# Reading a minibinder interface on a MIP18 family-like domain

The target is a MIP18 family-like domain-containing protein from Spirochaetota, possibly a single domain of it: MDPEIKRRIDAALSRVKEPQSELPIVDLGLIHNINVNEIEKRIRLVLGIGTWRFQCPACSAINGVLKESITRRLREEFQAEFPDFAIEIE

The starting binder has 82 residues: SREELEEEVFRVLREGARKAKSSEEARIAVIAIVFMDMLIRERLLSEKDIKEMIEKFKKLNKRGGSAEELAKIIEEYARRNN

The predicted pose of the binder on its target:
């Protein structure tokens, strides 16, 4: 991977915070994998949110809300940083 | 006012979240805070509930309670109102 692309990815990640807690997502260990294709201009992020242990109906809805909010923030930051790349978040 | 109570409860919750000692505990604290926000936005908590929860969260923070204990308090209040 191009070192400049890696530097820009790390910078973009550092700017993403979970909106309610204000904790940086890098401290939460939520990003499982990042795949960069420089030729096809694609960045794919794989999130590991859906493994939380709470076992109640409201708790499962919370995982979805959290995934949506973090996905939105990641897309915003990565689209701004890499406007010529397709950003895929799973 | 209700707005002041909502601001206070999130301030107290964030204080506790910053004390997390592992990524796992931090994730649980984040879930608890998102849960609290959802309950408030859905109008599932009275002002009395929020006041009671603030005091419970402050006590928990003071004695170094876990993020799991925090989440259980929120679950109890959610259950009462559903």
């Amino acid at each position: 991977m191009d070192p400049e692309i890696k530097r820009r990815i790390d910078a973009a990640l550092s700017r993403v915070k979970e909106p309610q807690s204000e904790l940086p997502i890098v401290d939460l260990g939520l990003i499982h994998n990042i795949n960069v294709n420089e030729i096809e201009k694609r960045i794919r992020l794989v999130l590991g949110i859906g493994t939380w242990r709470f076992q109640c109906p409201a708790c499962s809805a919370i995982n979805g809300v959290l995934k949506e909010s973090i996905t939105r923030r990641l897309r915003e930051e990565f689209q701004a940083e890499f406007p010529d790349f397709a950003i895929e978040i799973e | 006012s209700r707005e002041e109570l909502e601001e206070e409860v999130f301030r107290v919750l964030r204080e506790g979240a910053r004390k997390a000692k592992s990524s796992e505990e931090a994730r649980i604290a984040v879930i608890a805070i998102v849960f609290m926000d959802m309950l408030i936005r859905e109008r599932l908590l009275s002002e009395k509930d929020i006041k009671e929860m603030i005091e419970k969260f402050k006590k928990l923070n003071k004695r170094g309670g876990s993020a799991e204990e925090l989440a259980k308090i929120i679950e109890e209040y959610a259950r009462r109102n559903n």

The site has a largely hydrophobic face, formed by target L28, W52, F54, I62, V65 and L66, beside a polar loop carrying Q20, S21 and E22. Binder helix 2 lies across both, while helix 1 reaches the loop and helix 4 meets target R53 and F54. All structures and binding outcomes here come from computation, with nothing measured. Each mutant is built from and compared with the baseline, the best design so far, and its mutations carry forward only if it replaces that baseline.

## Helix 2 and its flanking contacts

The first mutant is R14D/I31W/D37Q/E68D. Binder R14 hydrogen-bonds to the target Q20 backbone and pairs with E22, while I31 sits against target W52, F54, I62 and L66. Binder D37 touches target Q20, and E68 pairs with target R53. Predicted affinity is far lower, and the binder cannot be placed reliably. Charge repulsion from E22 and tryptophan's bulk are both plausible causes.

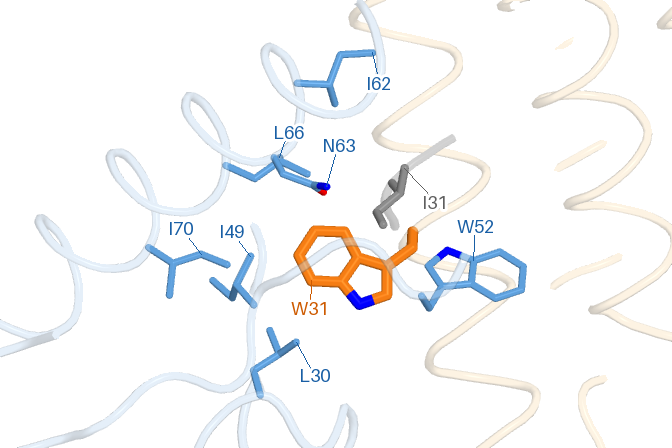
I31W near target W52, I62 and L66, with the old side chain gray, the new one orange and target residues blue. Each close-up shows one of several predicted models, with close polar atoms joined by dashes; only those that persist from model to model count as bonds in the text.

In R27E/I31V, the original arginine touches target L28 and L30 and hydrogen-bonds to the L28 backbone, while I31 covers the hydrophobic face. The predicted effect is negative, with an uncertain pose. Glutamate cannot donate arginine's hydrogen bond, which may contribute.

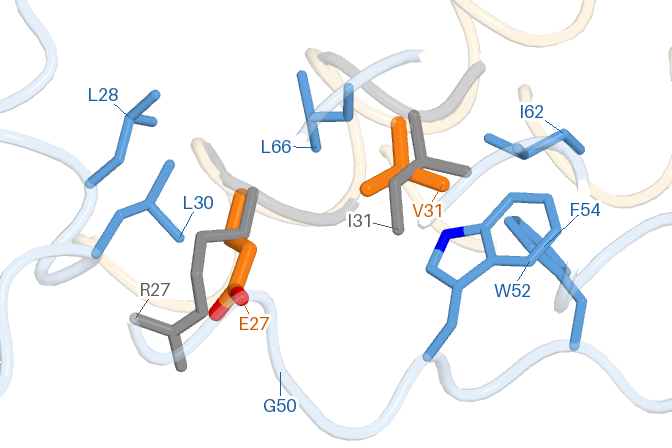
R27E and I31V with target L28, L30, W52 and I62.

V30Y/V34I/E75Y replaces V30, which rests on target E18, L28 and L66, and V34, which meets target I62 and V65. Binder E75 only grazes target F54, C56 and C59. A large predicted loss follows, without a dependable binding geometry. The valine positions may lack room for larger side chains.

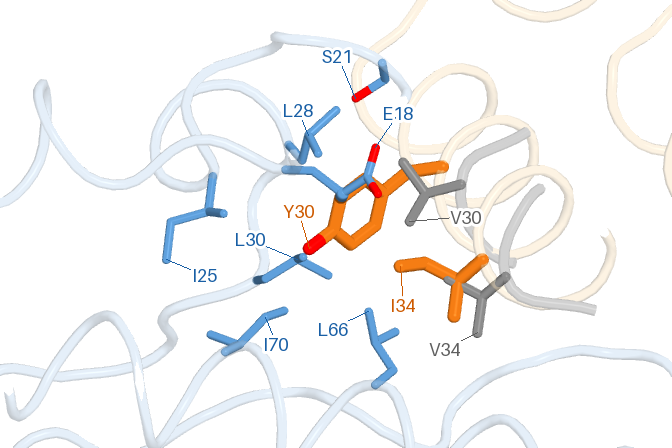
V30Y and V34I with target E18, L28 and L66.

S23T/A26W/R27F alters the start of helix 2, where S23 and R27 hydrogen-bond to the backbones of target D27 and L28, respectively, and A26 brushes target L23 and L28. The predicted effect is strongly negative. No clear pose emerges, perhaps because the new rings crowd the surface and phenylalanine offers no hydrogen bond.

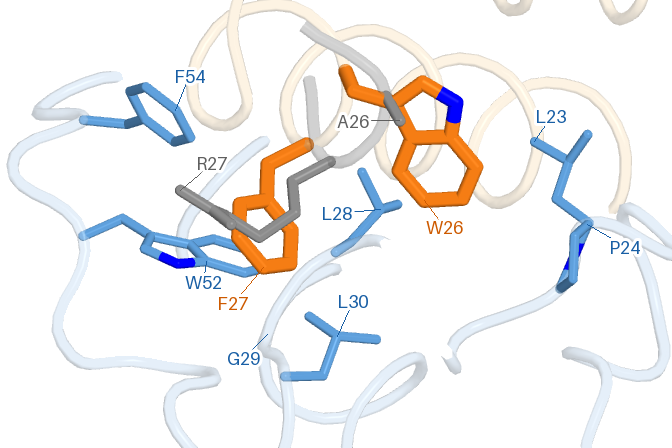
A26W and R27F beside target L23, L28 and W52.

F10M/S23R changes the same serine along with F10, which lightly touches target Q20. Predicted affinity is higher, and this mutant becomes the baseline. Binder M10 stays peripheral, while R23 trades the hydrogen bond for packing against target L28 and G29. Its longer reach may help, though neither mutation is tested alone.

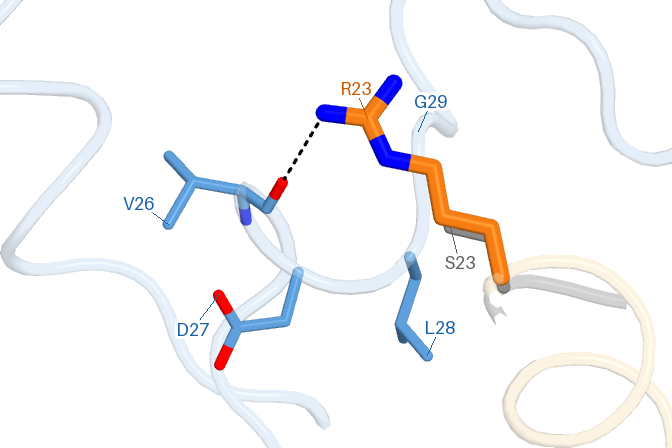
S23R beside target D27, L28 and G29.

## The hydrophobic face and its surroundings

I31M/L45V/L70M combines I31, now against target W52, F54 and I62, with two leucines that have no lasting target contact. The result is a predicted gain, and all three mutations are kept. Binder M31 touches W52 and I62, while V45 and M70 stay off the interface. Binder R27 adds a hydrogen bond to the target G29 backbone and V34 reaches target L66, although F35 leaves target C56. Flexible methionine may let the helix settle better.

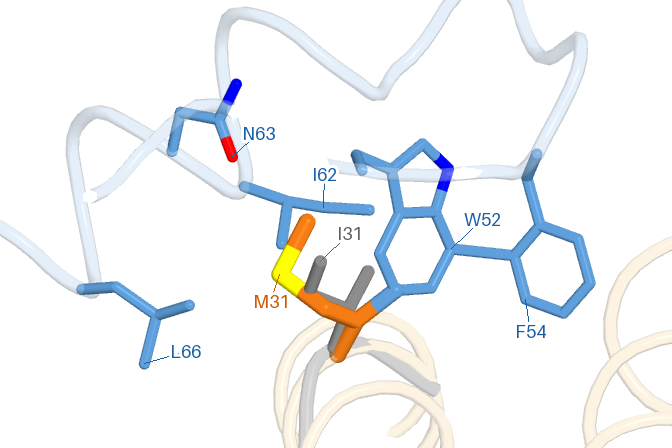
I31M among target W52, F54, I62 and L66.

I28N/M31F replaces that methionine and I28, which lies against target F54. Predicted affinity is lower. Binder N28 only skims target W52, although F31 contacts target W52, C59 and I62. Binder R23 loses target L28, and R27 loses its bond to target G29, suggesting that the changed packing shifts the helix.

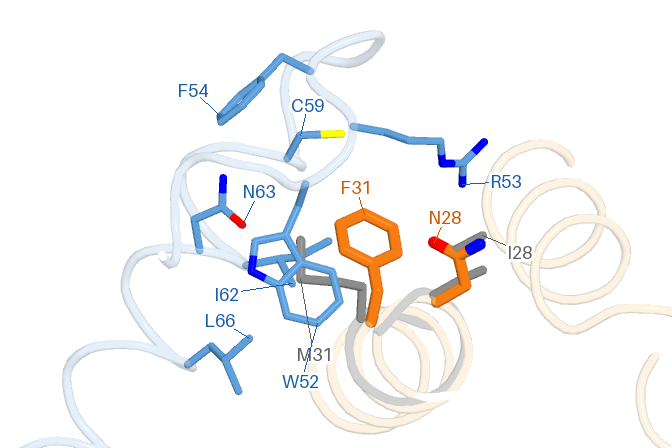
I28N and M31F with target W52, F54, C59 and I62.

R23M/A26I/I28A/E75G changes R23, on target L28 and G29, and I28, on target F54, plus the lightly engaged A26 and E75. The predicted loss is large and the pose unresolved. Crowding at position 26 could contribute, since the earlier mutant enlarging it also fares badly.

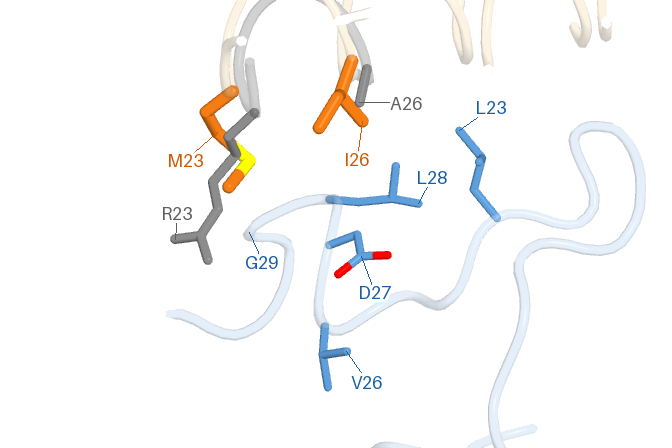
R23M and A26I near target L23, D27, L28 and G29.

R14N/A17Y/M31Y/R41N affects both R14, on the target's polar loop, and M31, on its hydrophobic face. Binder A17 and R41 just reach target L23 and Q20, respectively. Predicted affinity is much lower, with no trustworthy placement. Losing arginine's charge or accommodating two tyrosines could be responsible.

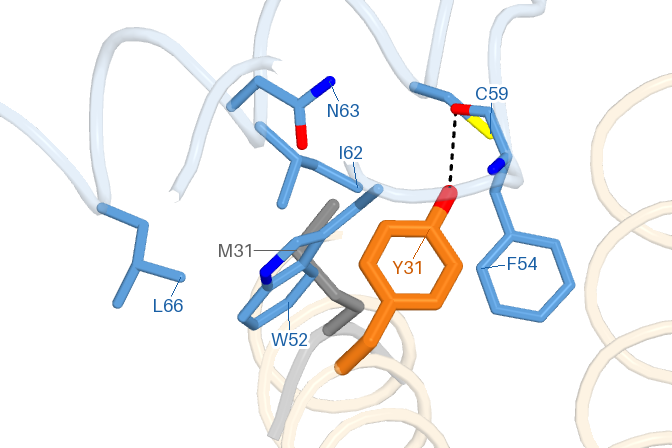
M31Y among target W52, F54, C59 and I62.

In I28T/D37E, the original residues touch target F54 and Q20, respectively. The predicted effect is negative. Binder E37 retains Q20 and F35 picks up target C59, but T28 makes no stable contact. As with asparagine, a polar residue at position 28 seems a poor partner for the aromatic patch.

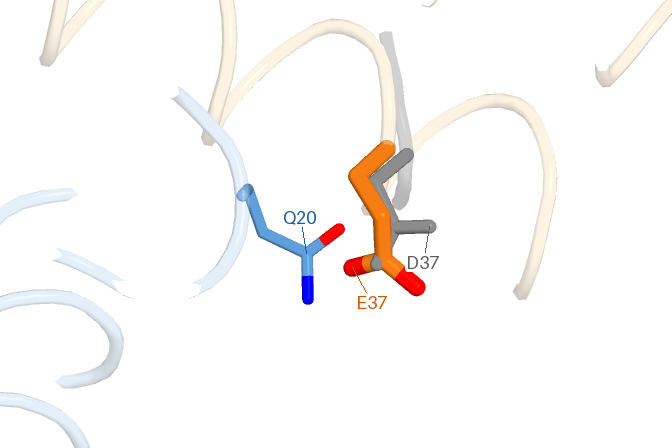
D37E beside target Q20.

R23P/V30A/M31A/F35M runs along helix 2. Binder R23 meets target L28 and G29; V30 meets target E18, L23, L28 and L66; and M31 and F35 share target I62, also touching W52 and A58, respectively. Predicted affinity is essentially unchanged, so the baseline stays. Binder P23 and A30 make only glancing contacts, A31 touches target F54, and M35 keeps I62. Binder R27 exchanges its bond to target G29 for contact with L30. The contacts do not readily explain this tolerance.

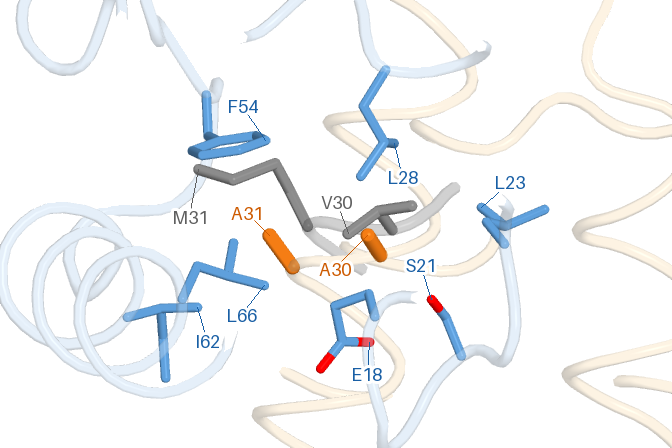
V30A and M31A with target L28, F54, I62 and L66.

M31A/M38W replaces two methionines that touch target I62, with M31 also meeting W52. This brings a predicted loss. Binder A31 again finds target F54, but W38 has no persistent partner. Because the previous mutant tolerates M31A, the tryptophan is the likelier cause, though the accompanying mutations differ.

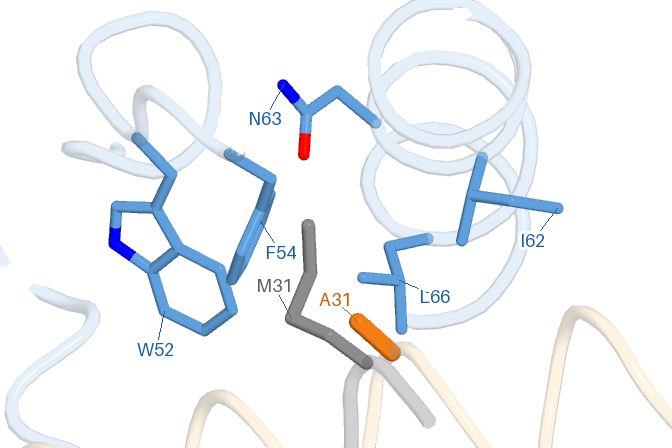
M31A near target W52, F54 and I62.

## The polar loop and the rim

R14Y/V30W removes the arginine paired with target E22 and the valine nestled among target E18, L23, L28 and L66. The predicted effect is strongly negative, and the docking is uncertain. Tyrosine cannot form the salt bridge, and a ring at position 30 may again be too large.

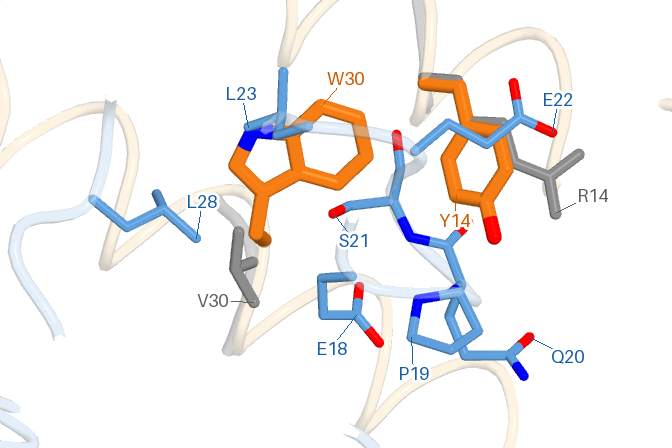
R14Y and V30W, laid onto the earlier design's pose, near target E18, Q20, E22 and L28.

In R18M/I33Q/F35L/D37Q, binder I33 starts against target Q20 and S21, D37 against Q20, and F35 against target A58 and I62. Binder R18 grazes target L23. Predicted affinity is far lower, and no reliable complex results. Even a polar loop may need nonpolar support from position 33, but the four effects cannot be separated.

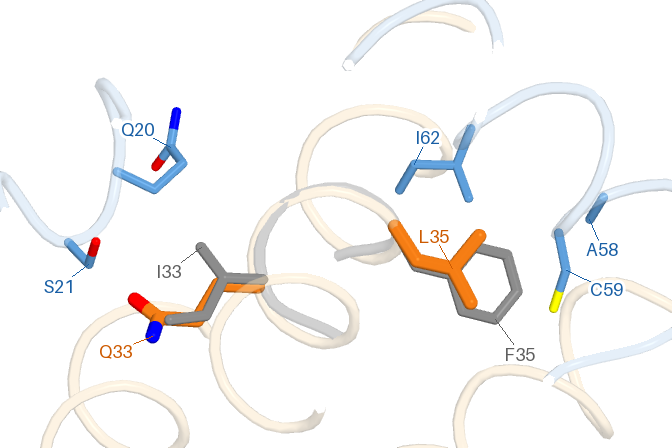
I33Q and F35L with target Q20, S21, A58 and I62.

R23K/V30A revisits two residues that share target L28. A predicted loss results. Binder K23 moves to target D27, and A30 keeps only L28. Binder R27 loses its bond to target G29, and V34 loses target L66. Thinner packing may matter, although the earlier tolerance of V30A suggests a dependence on neighboring residues.

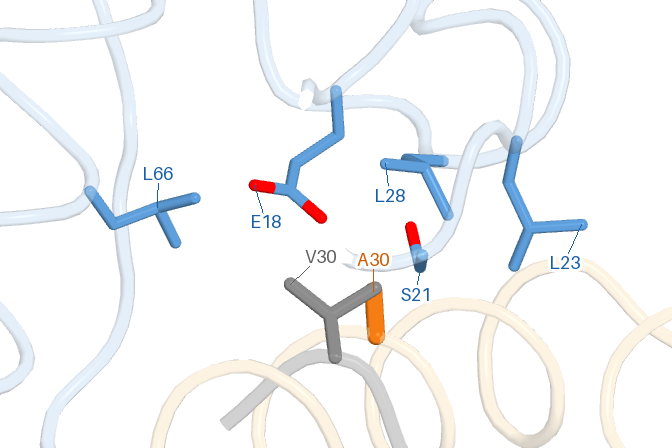
V30A among target E18, L23, L28 and L66.

E24R/I33L changes E24, which forms a salt bridge with target R53, and I33, on target Q20 and S21. The predicted loss is large. Binder L33 keeps its partners, but R24 merely brushes target W52, and R14 loses target S21 and E22, salt bridge included. New contacts from binder R23 to the target D27 backbone and from F35 to target C56 do not compensate. Disrupted charge pairing on both flanks is a likely explanation.

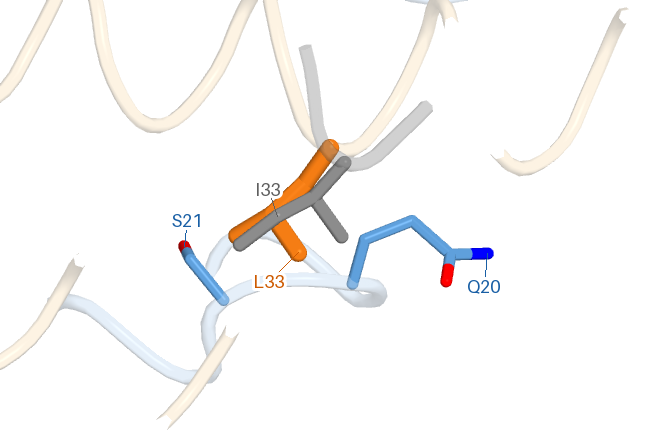
I33L beside target Q20 and S21.

A71I/K72I lies on helix 4, where A71 touches target F54 and K72 has no regular partner. The predicted effect is neutral, and the baseline stands. Binder I71 adds target C56, while I72 remains unengaged. Elsewhere, binder R23, R27 and E68 gain contacts with target V26, L30 and F54, respectively. These may be offset by losing the R14 salt bridge, the R27 bond to target G29 and the V30 contact with target L23.

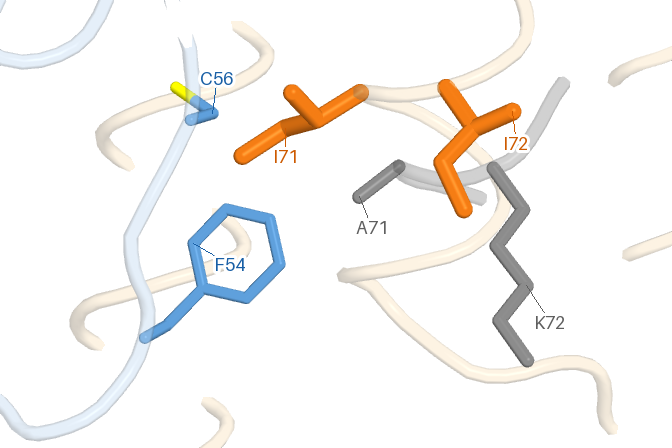
A71I and K72I with target F54 and C56.

V9L/R18K/R41K/I50L makes conservative substitutions. Binder V9 and I50 lack steady target contacts, while R18 and R41 skim target L23 and Q20, respectively. Predicted affinity is higher, and all four mutations are kept. The new residues are just as peripheral, so their contacts leave the gain unexplained.

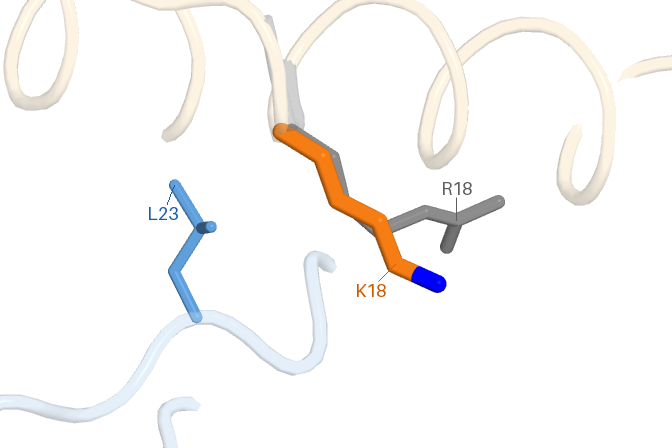
R18K beside target L23.

## The whole interface

The best design combines F10M/S23R, I31M/L45V/L70M and V9L/R18K/R41K/I50L: SREELEEELMRVLREGAKKAKSREEARIAVMAIVFMDMLIKERLVSEKDLKEMIEKFKKLNKRGGSAEEMAKIIEEYARRNN

Its predicted affinity is far higher than that of the start, and its interface is modelled with confidence.

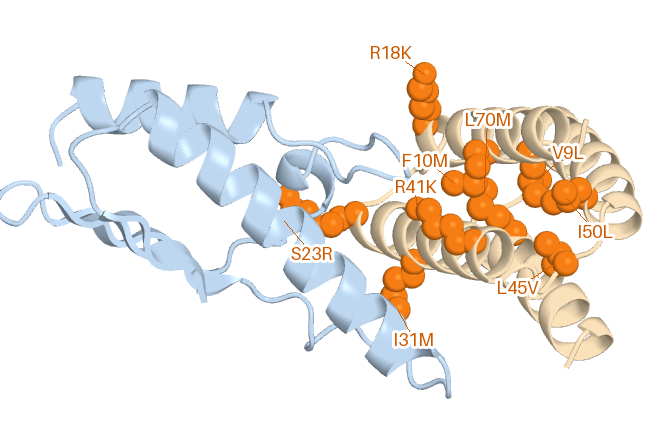
The final complex, with the target pale blue, the binder pale orange and side chains that differ from the start as orange spheres.

The predictions favor a helix that presents nonpolar side chains to the target's hydrophobic face. Binder I28 covers target F54, a compact V30 fits against target L28 and L66, and a flexible M31 meets target W52, F54, C59 and I62. Binder V34, F35 and M38 complete the packing around target I62, while I33 and D37 support target Q20.

Around this center, the favored design matches charges and backbone groups. Binder R14 pairs with target E22 and bonds to the Q20 backbone, E24 pairs with target R53, and R27 bonds to the backbones of target L28 and G29, with binder R23 lying alongside.

The predictions argue against bulky residues at binder positions 26 and 30, aromatic rings at 31 and 38, polar residues at 28, and removing or reversing the charges at 14, 24 and 27. Each of these cautions is an inference from mutations made in combination.